# Fitting a minibinder to a LAGLIDADG protein

A tyrosine lies on a strand of the target, with a cluster of arginines just beyond it. What should a binder offer to an aromatic ring so close to so much positive charge? Our target is a homing endonuclease LAGLIDADG domain-containing protein from a Gemmatimonadota bacterium, and our design is a 94-residue minibinder.

Target sequence: MPRRAPDRLAAAEATLRTCFAMSGYIRRRSATRLTTDGSTRYHKGDEVRLVVRTRAELARIRQLLALFGLRPGQPFRQVNRLVQPVYGREAVGWFKEAA

Starting binder sequence: DEVEVEIVLVKAIPPDPGNLLGEEEYEVFARRKDGTVRRFRARMVARRDGPYADIKVSIDGEDVLENRVPDTPEEIERQKRIFLDAIPYIVAEQ

This is the structural model for those sequences.
Amino acid sequence: MPRRAPDRLAAAEATLRTCFAMSGYIRRRSATRLTTDGSTRYHKGDEVRLVVRTRAELARIRQLLALFGLRPGQPFRQVNRLVQPVYGREAVGWFKEAA
Amino acid sequence: DEVEVEIVLVKAIPPDPGNLLGEEEYEVFARRKDGTVRRFRARMVARRDGPYADIKVSIDGEDVLENRVPDTPEEIERQKRIFLDAIPYIVAEQ
């Protein structure tokens, strides 16, 4: 039987915050970033980066982000890892929030 | 269009009694598929912030990465490794 909704939400929050603490980071906005094929022109603010190792972990993280209304970007590969951007100043504040 | 990246430590400053928990500088060499090589200077600095370590990376003087972790050697080292793994992708965005 699944736990009650508040317990499930608390577990989801703990999972996301642990993921960020263990392997995440903030990618800082670049005011002077050079355009490389125009792809960086959508970088208007700081963004959260979550780092996981498997597709299963990635899928789970994306489901958990939806529970909190956080906006995932297009995932990408980084060496042996998968990186999940999370857009918006609200996301940056949410993950930087102390416990 | 992958970028081959080599990161070489060129300077390390140990913690001091003040706020500095450590500082490293790296030369970063990024080779494109067409054979051109670009060079960057990365600086990683960890500073004490209450019970936390505030860790930042700049590339050629521009802040690019930050995180805040518990102020323990293990947590700081883990975050530094994450940042080193991220640098190749940051320079490839340049």

Every complex here is a computed model, and every binding outcome is a prediction rather than a measurement.

The tyrosine is target Y25. At the start, the binder's fifth strand pairs with the backbone of target I26 and R28, while its first helix lies across Y25 and reaches target R27, R49 and R81. Each mutant carries substitutions in the binder and is compared with the running best, which it replaces only if it is predicted to be better.

## 1. N67→D

If we introduce N67→D, should we expect the binder to improve?

Result: No, expect a decline. Binder N67, on the pairing strand, rests against target F20. With aspartate there, the binder cannot be placed reliably. The two side chains are similar in shape, so the likely cost is a negative charge against a nonpolar ring. The starting design remains the running best.

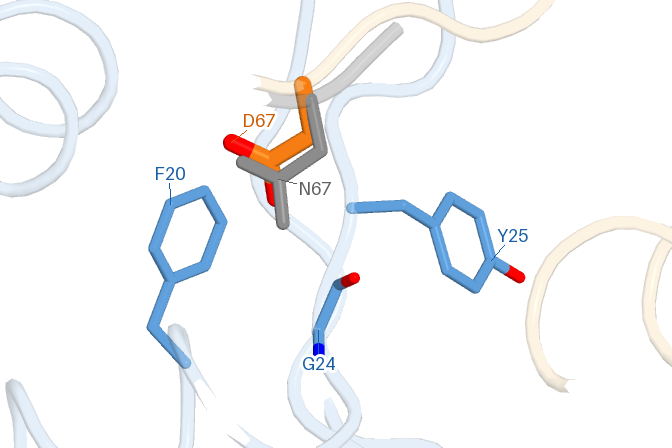
N67→D laid onto the earlier pose near target F20, G24 and Y25, with the old side chain gray, the new one orange and target residues blue. Each close-up shows one of several predicted models, with close polar atoms joined by dashes; only those that persist from model to model count as bonds in the text.

## 2. Y89→E

Does Y89→E reduce the binder's predicted affinity for the target?

Result: No, it raises the predicted affinity greatly. On the binder helix, Y89 leans on target Q78 and hydrogen-bonds to the backbone of target V79. Glutamate instead forms a salt bridge with target R49 and lies against target F76, while binder E93 switches from target R49 to R29. The added acid seems to let the helix engage more of the arginine cluster. This mutant becomes the running best.

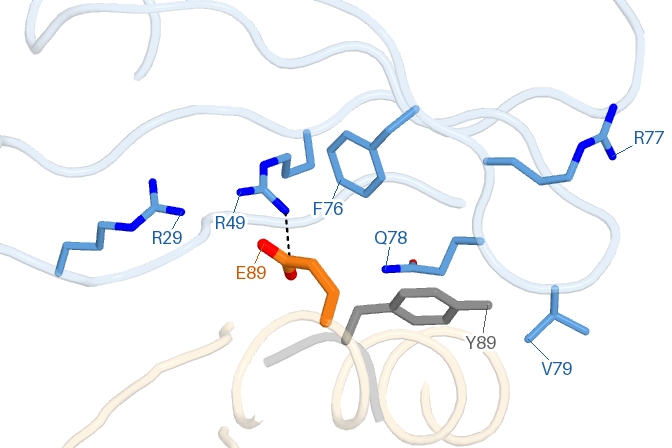
Y89→E with target R29, R49, F76, Q78 and V79.

## 3. L65→K + I82→E

Going by the predictions, can we order L65→K + I82→E without worrying about losing binding?

Result: No, binding is predicted to drop sharply. Binder L65 covers target Y25 and R27 from the strand, and binder I82 meets target S23 and Y25 from the helix. With both charged, no dependable binding arrangement emerges. Charges are costly to strip of water, which probably makes them poor neighbors for the ring, though we cannot divide the blame.

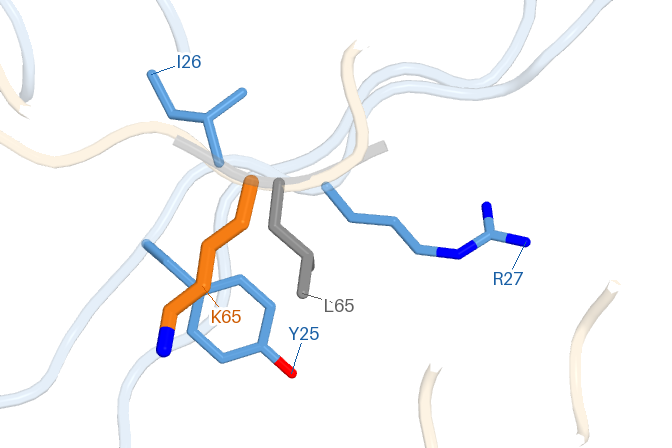
L65→K beside target Y25, I26 and R27.

## 4. E66→Q + E89→D

Suppose someone swaps in E66→Q + E89→D. Would that be an upgrade for predicted binding?

Result: No, a predicted downgrade. Binder E66 forms salt bridges with target R28 and K96. Glutamine keeps the backbone pairing with target I26 and hydrogen-bonds to K96, but gives up the charge pairing. On the helix, the shorter D89 leaves target R49 for target Q78 and R81. Binder N67 and Q79 also lose their hydrogen bonds to the backbone of target G24. Lost charge, lost reach or both could be responsible.

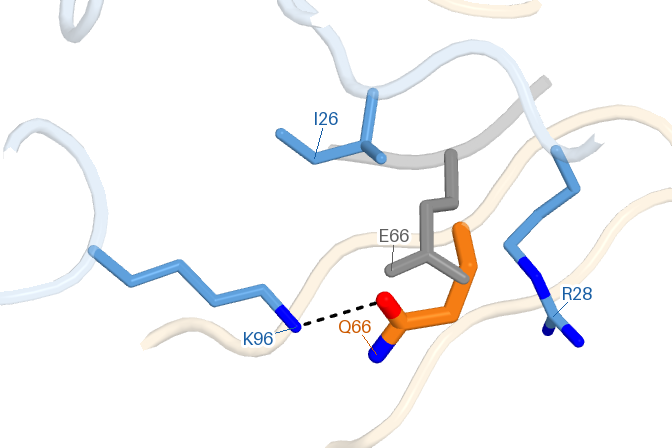
E66→Q with target I26, R28 and K96.

## 5. D63→E + F83→Y

In the computational model, does D63→E + F83→Y tighten or loosen the complex?

Result: It tightens the modelled complex considerably. Binder D63 only grazes target R28, whereas the longer glutamate lies along it and forms a salt bridge. Binder Y83 sits against target Y25 as the phenylalanine does, now with a hydroxyl that may suit the polar surroundings. Nearby, binder E62 gains a hydrogen bond to target S30, and binder N67 and I82 gain contact with target G24 and V51, respectively. This mutant alone cannot tell us which substitution matters more. Both enter the running best.

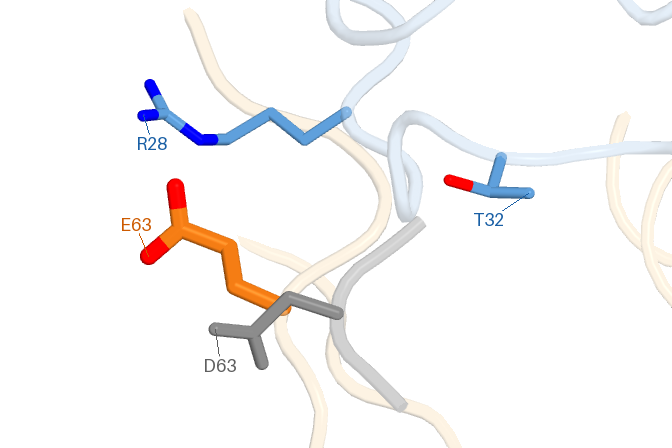
D63→E near target R28 and T32.

## 6. L65→A + E93→N

What is your view: does L65→A + E93→N make the binder stick better in the model?

Result: No, it makes predicted binding much worse. Alanine is too short to cover target Y25 and R27 as leucine does. Asparagine, neutral and shorter than glutamate, hardly reaches target R27 and R29, the salt-bridge partners of binder E93. Nonpolar contact and charge pairing disappear together, and either loss could account for the fall.

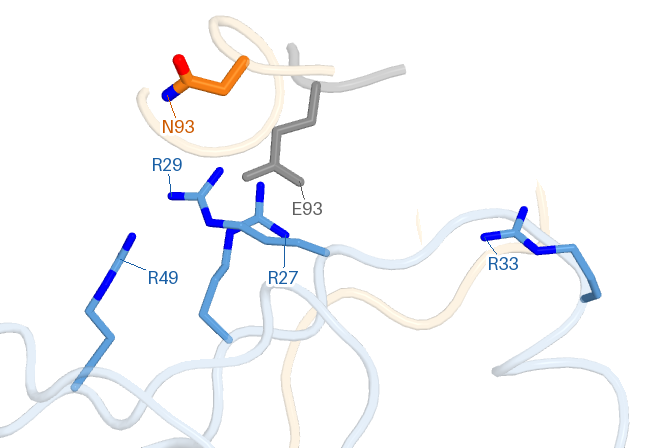
E93→N with target R27, R29, R33 and R49.

## 7. I82→F

Should we expect the binder to improve if we introduce I82→F?

Result: No, expect a steep decline. Binder I82 nestles among target S23, Y25, V51 and R81. Phenylalanine still meets most of these, but the binder moves, and its N67 and E75 lose their packing against target G24 and M22, respectively. Since both side chains are nonpolar, the problem is probably shape: the broad, rigid ring seems to need more room than this spot offers.

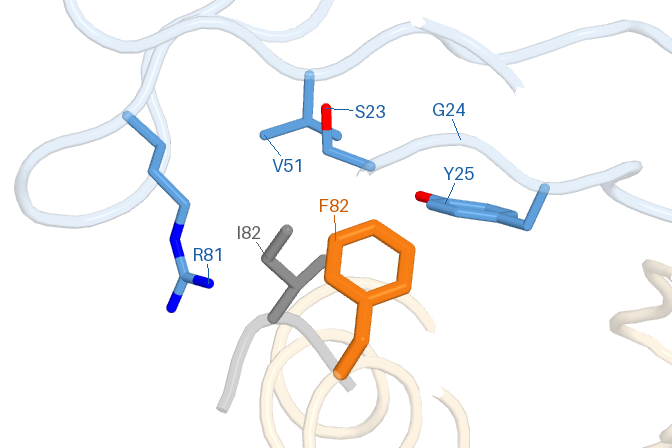
I82→F among target S23, G24, Y25, V51 and R81.

## 8. I13→V + E63→D

Does I13→V + E63→D reduce the computed affinity?

Result: No, the computed affinity stays about the same. Binder position 13, on the first strand, has no lasting contact with the target as either residue. Returning binder position 63 to aspartate removes the salt bridge with target R28 at no evident cost. That points to F83→Y as the larger contributor in mutant 5, assuming I13→V is not masking a loss. The running best keeps I13 and E63.

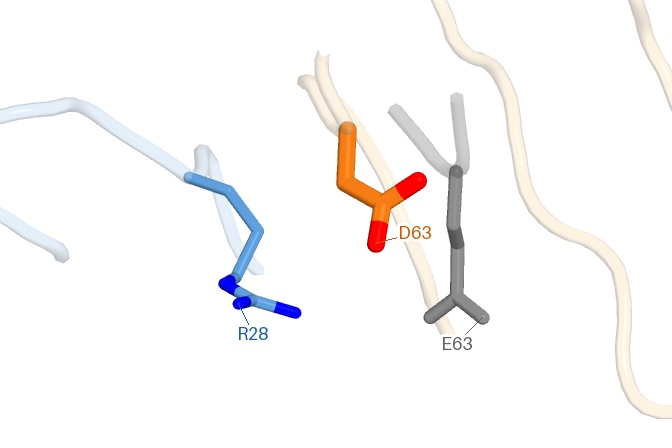
E63→D beside target R28.

## 9. R68→P + I90→Y

Can we order R68→P + I90→Y and expect to keep our binding?

Result: No, expect binding to drop a long way. Binder R68 only brushes target A21, while binder I90 rests on target R27. The mutant yields no trustworthy complex, so we can only reason from chemistry. Proline lacks a backbone NH and may distort the pairing strand, and tyrosine may be too bulky for the place isoleucine occupies.

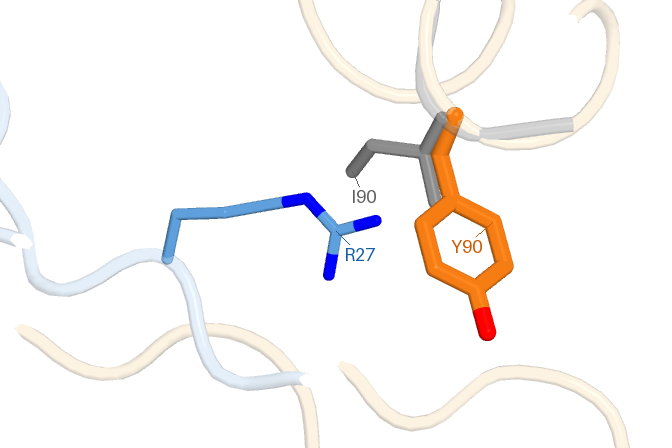
I90→Y laid onto the earlier pose beside target R27.

## 10. E66→D + R81→K

Suppose we swap in E66→D + R81→K. Would the model call that an upgrade?

Result: No, a downgrade in predicted binding. Binder D66 keeps the salt bridge with target R28, but loses the one with target K96 and the backbone pairing with target I26. The binder settles differently, and its L65 comes away from target R27. Binder position 81 has little contact with the target before or after, so the shortened acid is the likelier cause. Charge alone may not be enough at binder position 66.

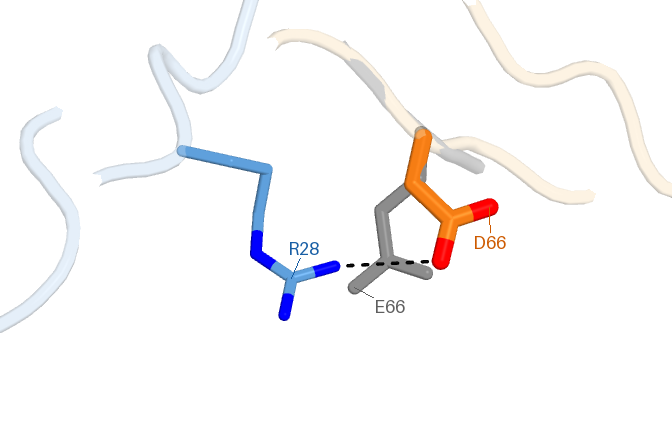
E66→D beside target R28, with the old binder laid onto the new pose.

## 11. E63→W + R68→K

Does E63→W + R68→K tighten or loosen the modelled complex?

Result: Neither; the modelled complex is about as tight as before. Tryptophan gives up the salt bridge with target R28 and scarcely meets it, while lysine, like arginine, only skims target A21. Binder E62 picks up a salt bridge with target R33, which may compensate. Binder position 63 again looks tolerant, and the running best stands.

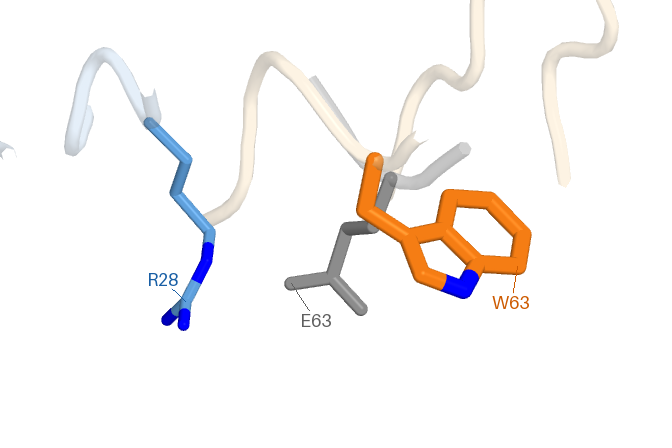
E63→W next to target R28.

## 12. P70→M

Here is P70→M for your judgment: is it predicted to make the binder stick better?

Result: No, predicted binding stays roughly where it is. Binder P70 touches target M22, whereas methionine finds no consistent partner. Binder E75 loses its contact with M22 as well. Since these losses cost little, this edge of the interface probably bears little load.

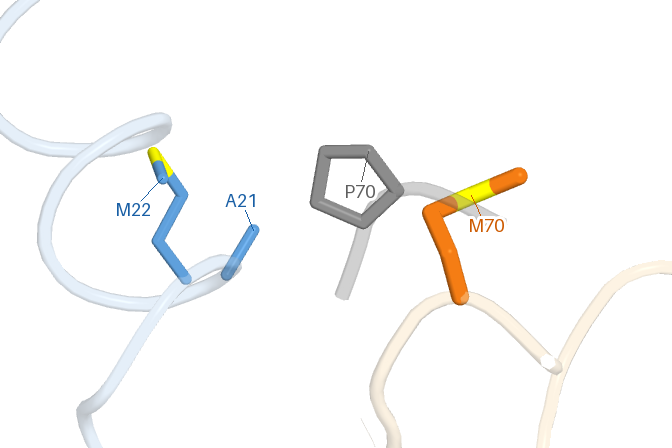
P70→M near target A21 and M22.

## 13. N67→Q + P88→A

If we introduce N67→Q + P88→A, should we expect an improvement?

Result: No, expect a large decline. In the running best, binder N67 hydrogen-bonds to the backbone of target F20 and G24 and lies against target Y25. Glutamine does the same, and binder position 88 stays clear of the target either way, so the direct contacts do not explain the result. Elsewhere, some packing is gained, while binder E63, E75 and I82 lose theirs against target R28, M22 and V51, respectively. A longer amide, or a helix without its proline, may alter the overall fit.

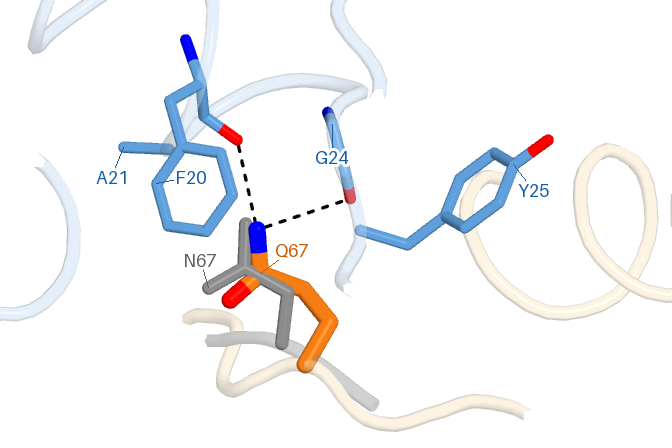
N67→Q with target F20, A21, G24 and Y25.

## 14. V64→I + E75→L

Does V64→I + E75→L lower the predicted affinity for the target?

Result: No, it leaves the prediction essentially as is. Binder position 64 pairs with target R28 through its backbone, and isoleucine, another branched residue suited to strands, preserves that bond. Leucine at binder position 75 meets target M22 just as glutamate does. Among the helix acids, E89 gains target R27 while E93 loses target R29. Neither substitution is carried forward.

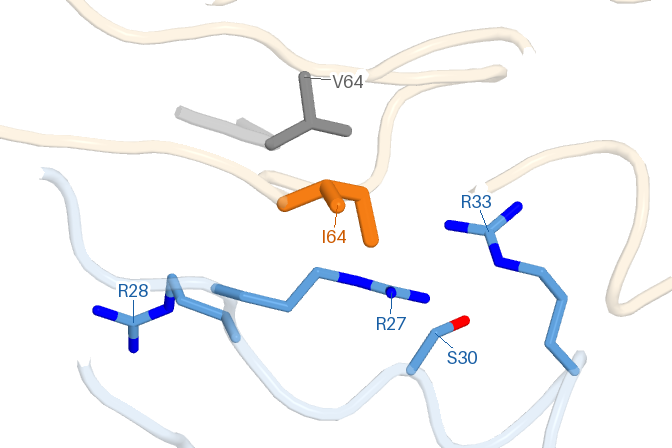
V64→I with target R27, R28, S30 and R33.

## 15. R81→E

On the model's evidence, can we order R81→E without fear of losing binding?

Result: Yes, binding is expected to hold steady. Binder R81 makes only glancing contact with the target arginine that happens to share its number. Glutamate turns this meeting of like charges into a salt bridge, yet brings no clear gain. Perhaps the bridge adds little because binder D85 already pairs with target R81. The running best is unchanged.

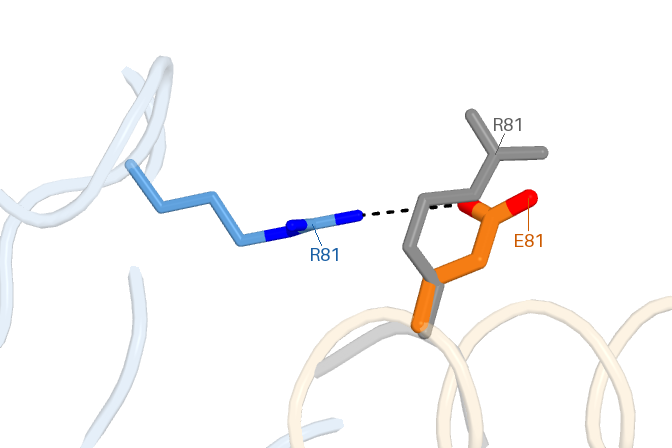
Binder R81→E beside target R81.

## 16. V69→S + A86→F

Imagine someone swaps in V69→S + A86→F. Is that a predicted upgrade?

Result: No, a major predicted downgrade. Binder A86 hardly reaches target Y25 and Q78, while phenylalanine presses against both and against target V51 and V83. But the binder is displaced, and its L65 and N67 lose their packing against target R27 and G24, respectively. The ring may act as a wedge. Serine at binder position 69 gives up only faint contact with target A21 and M22, though it could also weaken the strand.

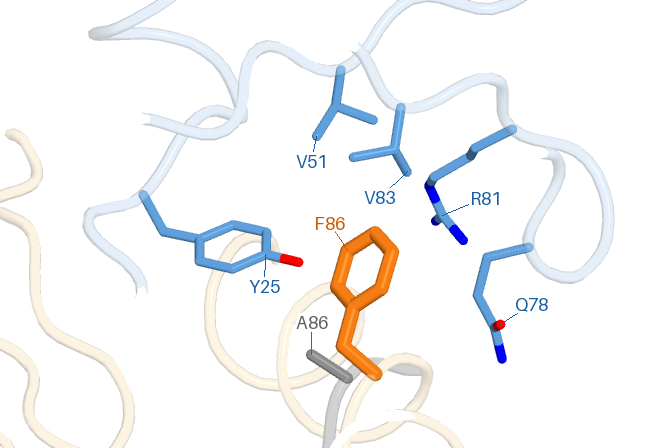
A86→F among target Y25, V51, Q78, R81 and V83.

## 17. D85→S + A86→V

In the model, is the complex tighter or looser with D85→S + A86→V?

Result: The modelled complex is much looser. Binder D85 lies against target V79 and forms a salt bridge with target R81, and serine keeps neither interaction. Binder V86 gains contact with target Y25, but binder E62 loses its hydrogen bond to target S30 and binder N67 its packing against target G24. The missing acid may be the cause, although this mutant also shares added bulk at position 86 with the previous one.

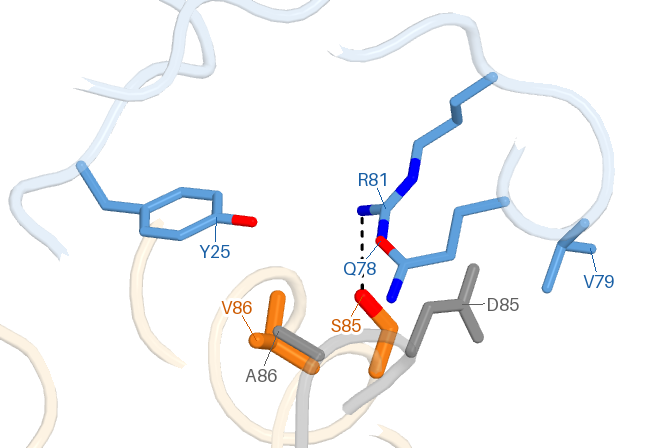
D85→S + A86→V with target Y25, Q78, V79 and R81.

## 18. P70→I

What would you say about P70→I: does it make the binder stick better in the prediction?

Result: No, predicted binding remains about level. Like methionine, isoleucine fails to keep proline's contact with target M22. Binder E75 also leaves M22, and binder E62 loses its hydrogen bond to target S30. These contacts appear dispensable here, and the running best retains P70.

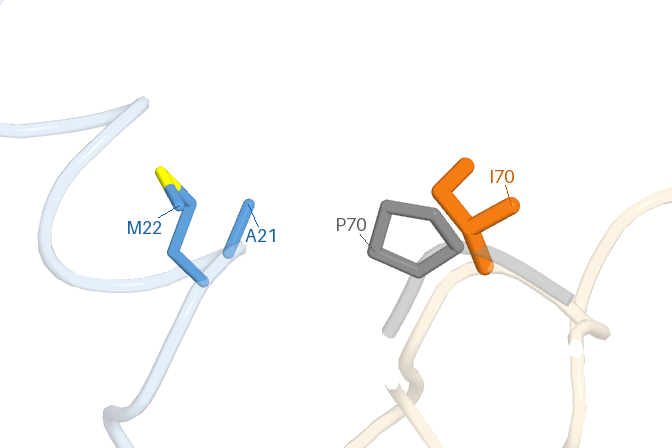
P70→I near target A21 and M22.

## 19. V64→E

If we put in V64→E, should we expect a better binder?

Result: No, expect a decline. Glutamate keeps valine's backbone bond with target R28 and adds a salt bridge with target R33. Binder E89 gains contacts too, including target R27, but binder E93 loses target R29 and binder E62 loses target S30. Those same losses are tolerated in other mutants, so contacts alone do not settle this. Glutamate favors strands less than valine or isoleucine does, which may outweigh its new bridge.

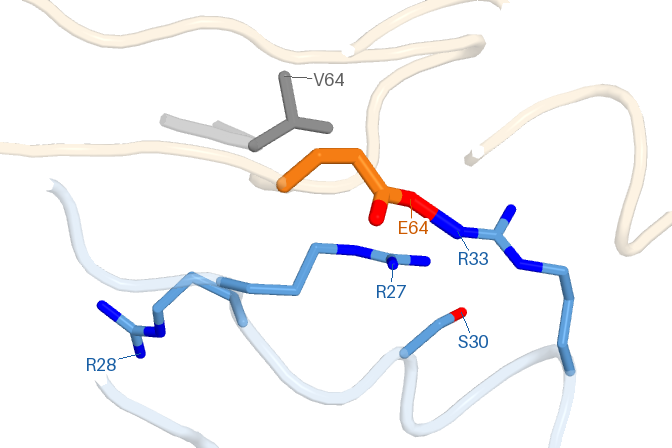
V64→E with target R27, R28, S30 and R33.

## What does this target want from a binder?

The best design overall is mutant 5, which carries D63→E + F83→Y + Y89→E and is predicted to bind far better than the start.

Final binder sequence: DEVEVEIVLVKAIPPDPGNLLGEEEYEVFARRKDGTVRRFRARMVARRDGPYADIKVSIDGEEVLENRVPDTPEEIERQKRIYLDAIPEIVAEQ

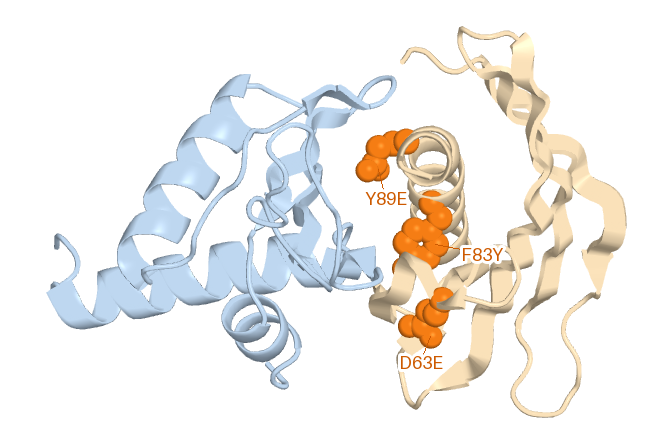
The whole final complex, with the target pale blue, the binder pale orange and the side chains that differ from the start as orange spheres.

The predictions favor a binder strand that pairs with the backbone of target I26 and R28. Along that strand, they favor valine or isoleucine at 64, a glutamate at 66 that reaches target R28 and K96, and a neutral asparagine at 67 against target F20 and G24.

Around target Y25, they favor a close, uncharged fit from binder L65, I82 and Y83, with a small alanine at 86 and with binder I90 resting on neighboring target R27. Toward the arginines, they favor acids on the binder helix: D85 for target R81, E89 for target R49, and E93 for target R27 and R29. Single substitutions support the choices at binder positions 64, 67, 82 and 89, while the others are inferred from paired changes. Binder positions 63, 70, 75 and 81 tolerate alternatives.

The predictions argue against charge or extra bulk in the nonpolar fit around target Y25, against trimming binder L65, and against shortening or neutralizing the main acids. They also counsel caution with residues that could unsettle the pairing strand. Even on so positive a surface, an extra salt bridge does not guarantee better predicted binding, and an acid seems to help only where it reaches its partner without disturbing the strand or the fit around the tyrosine.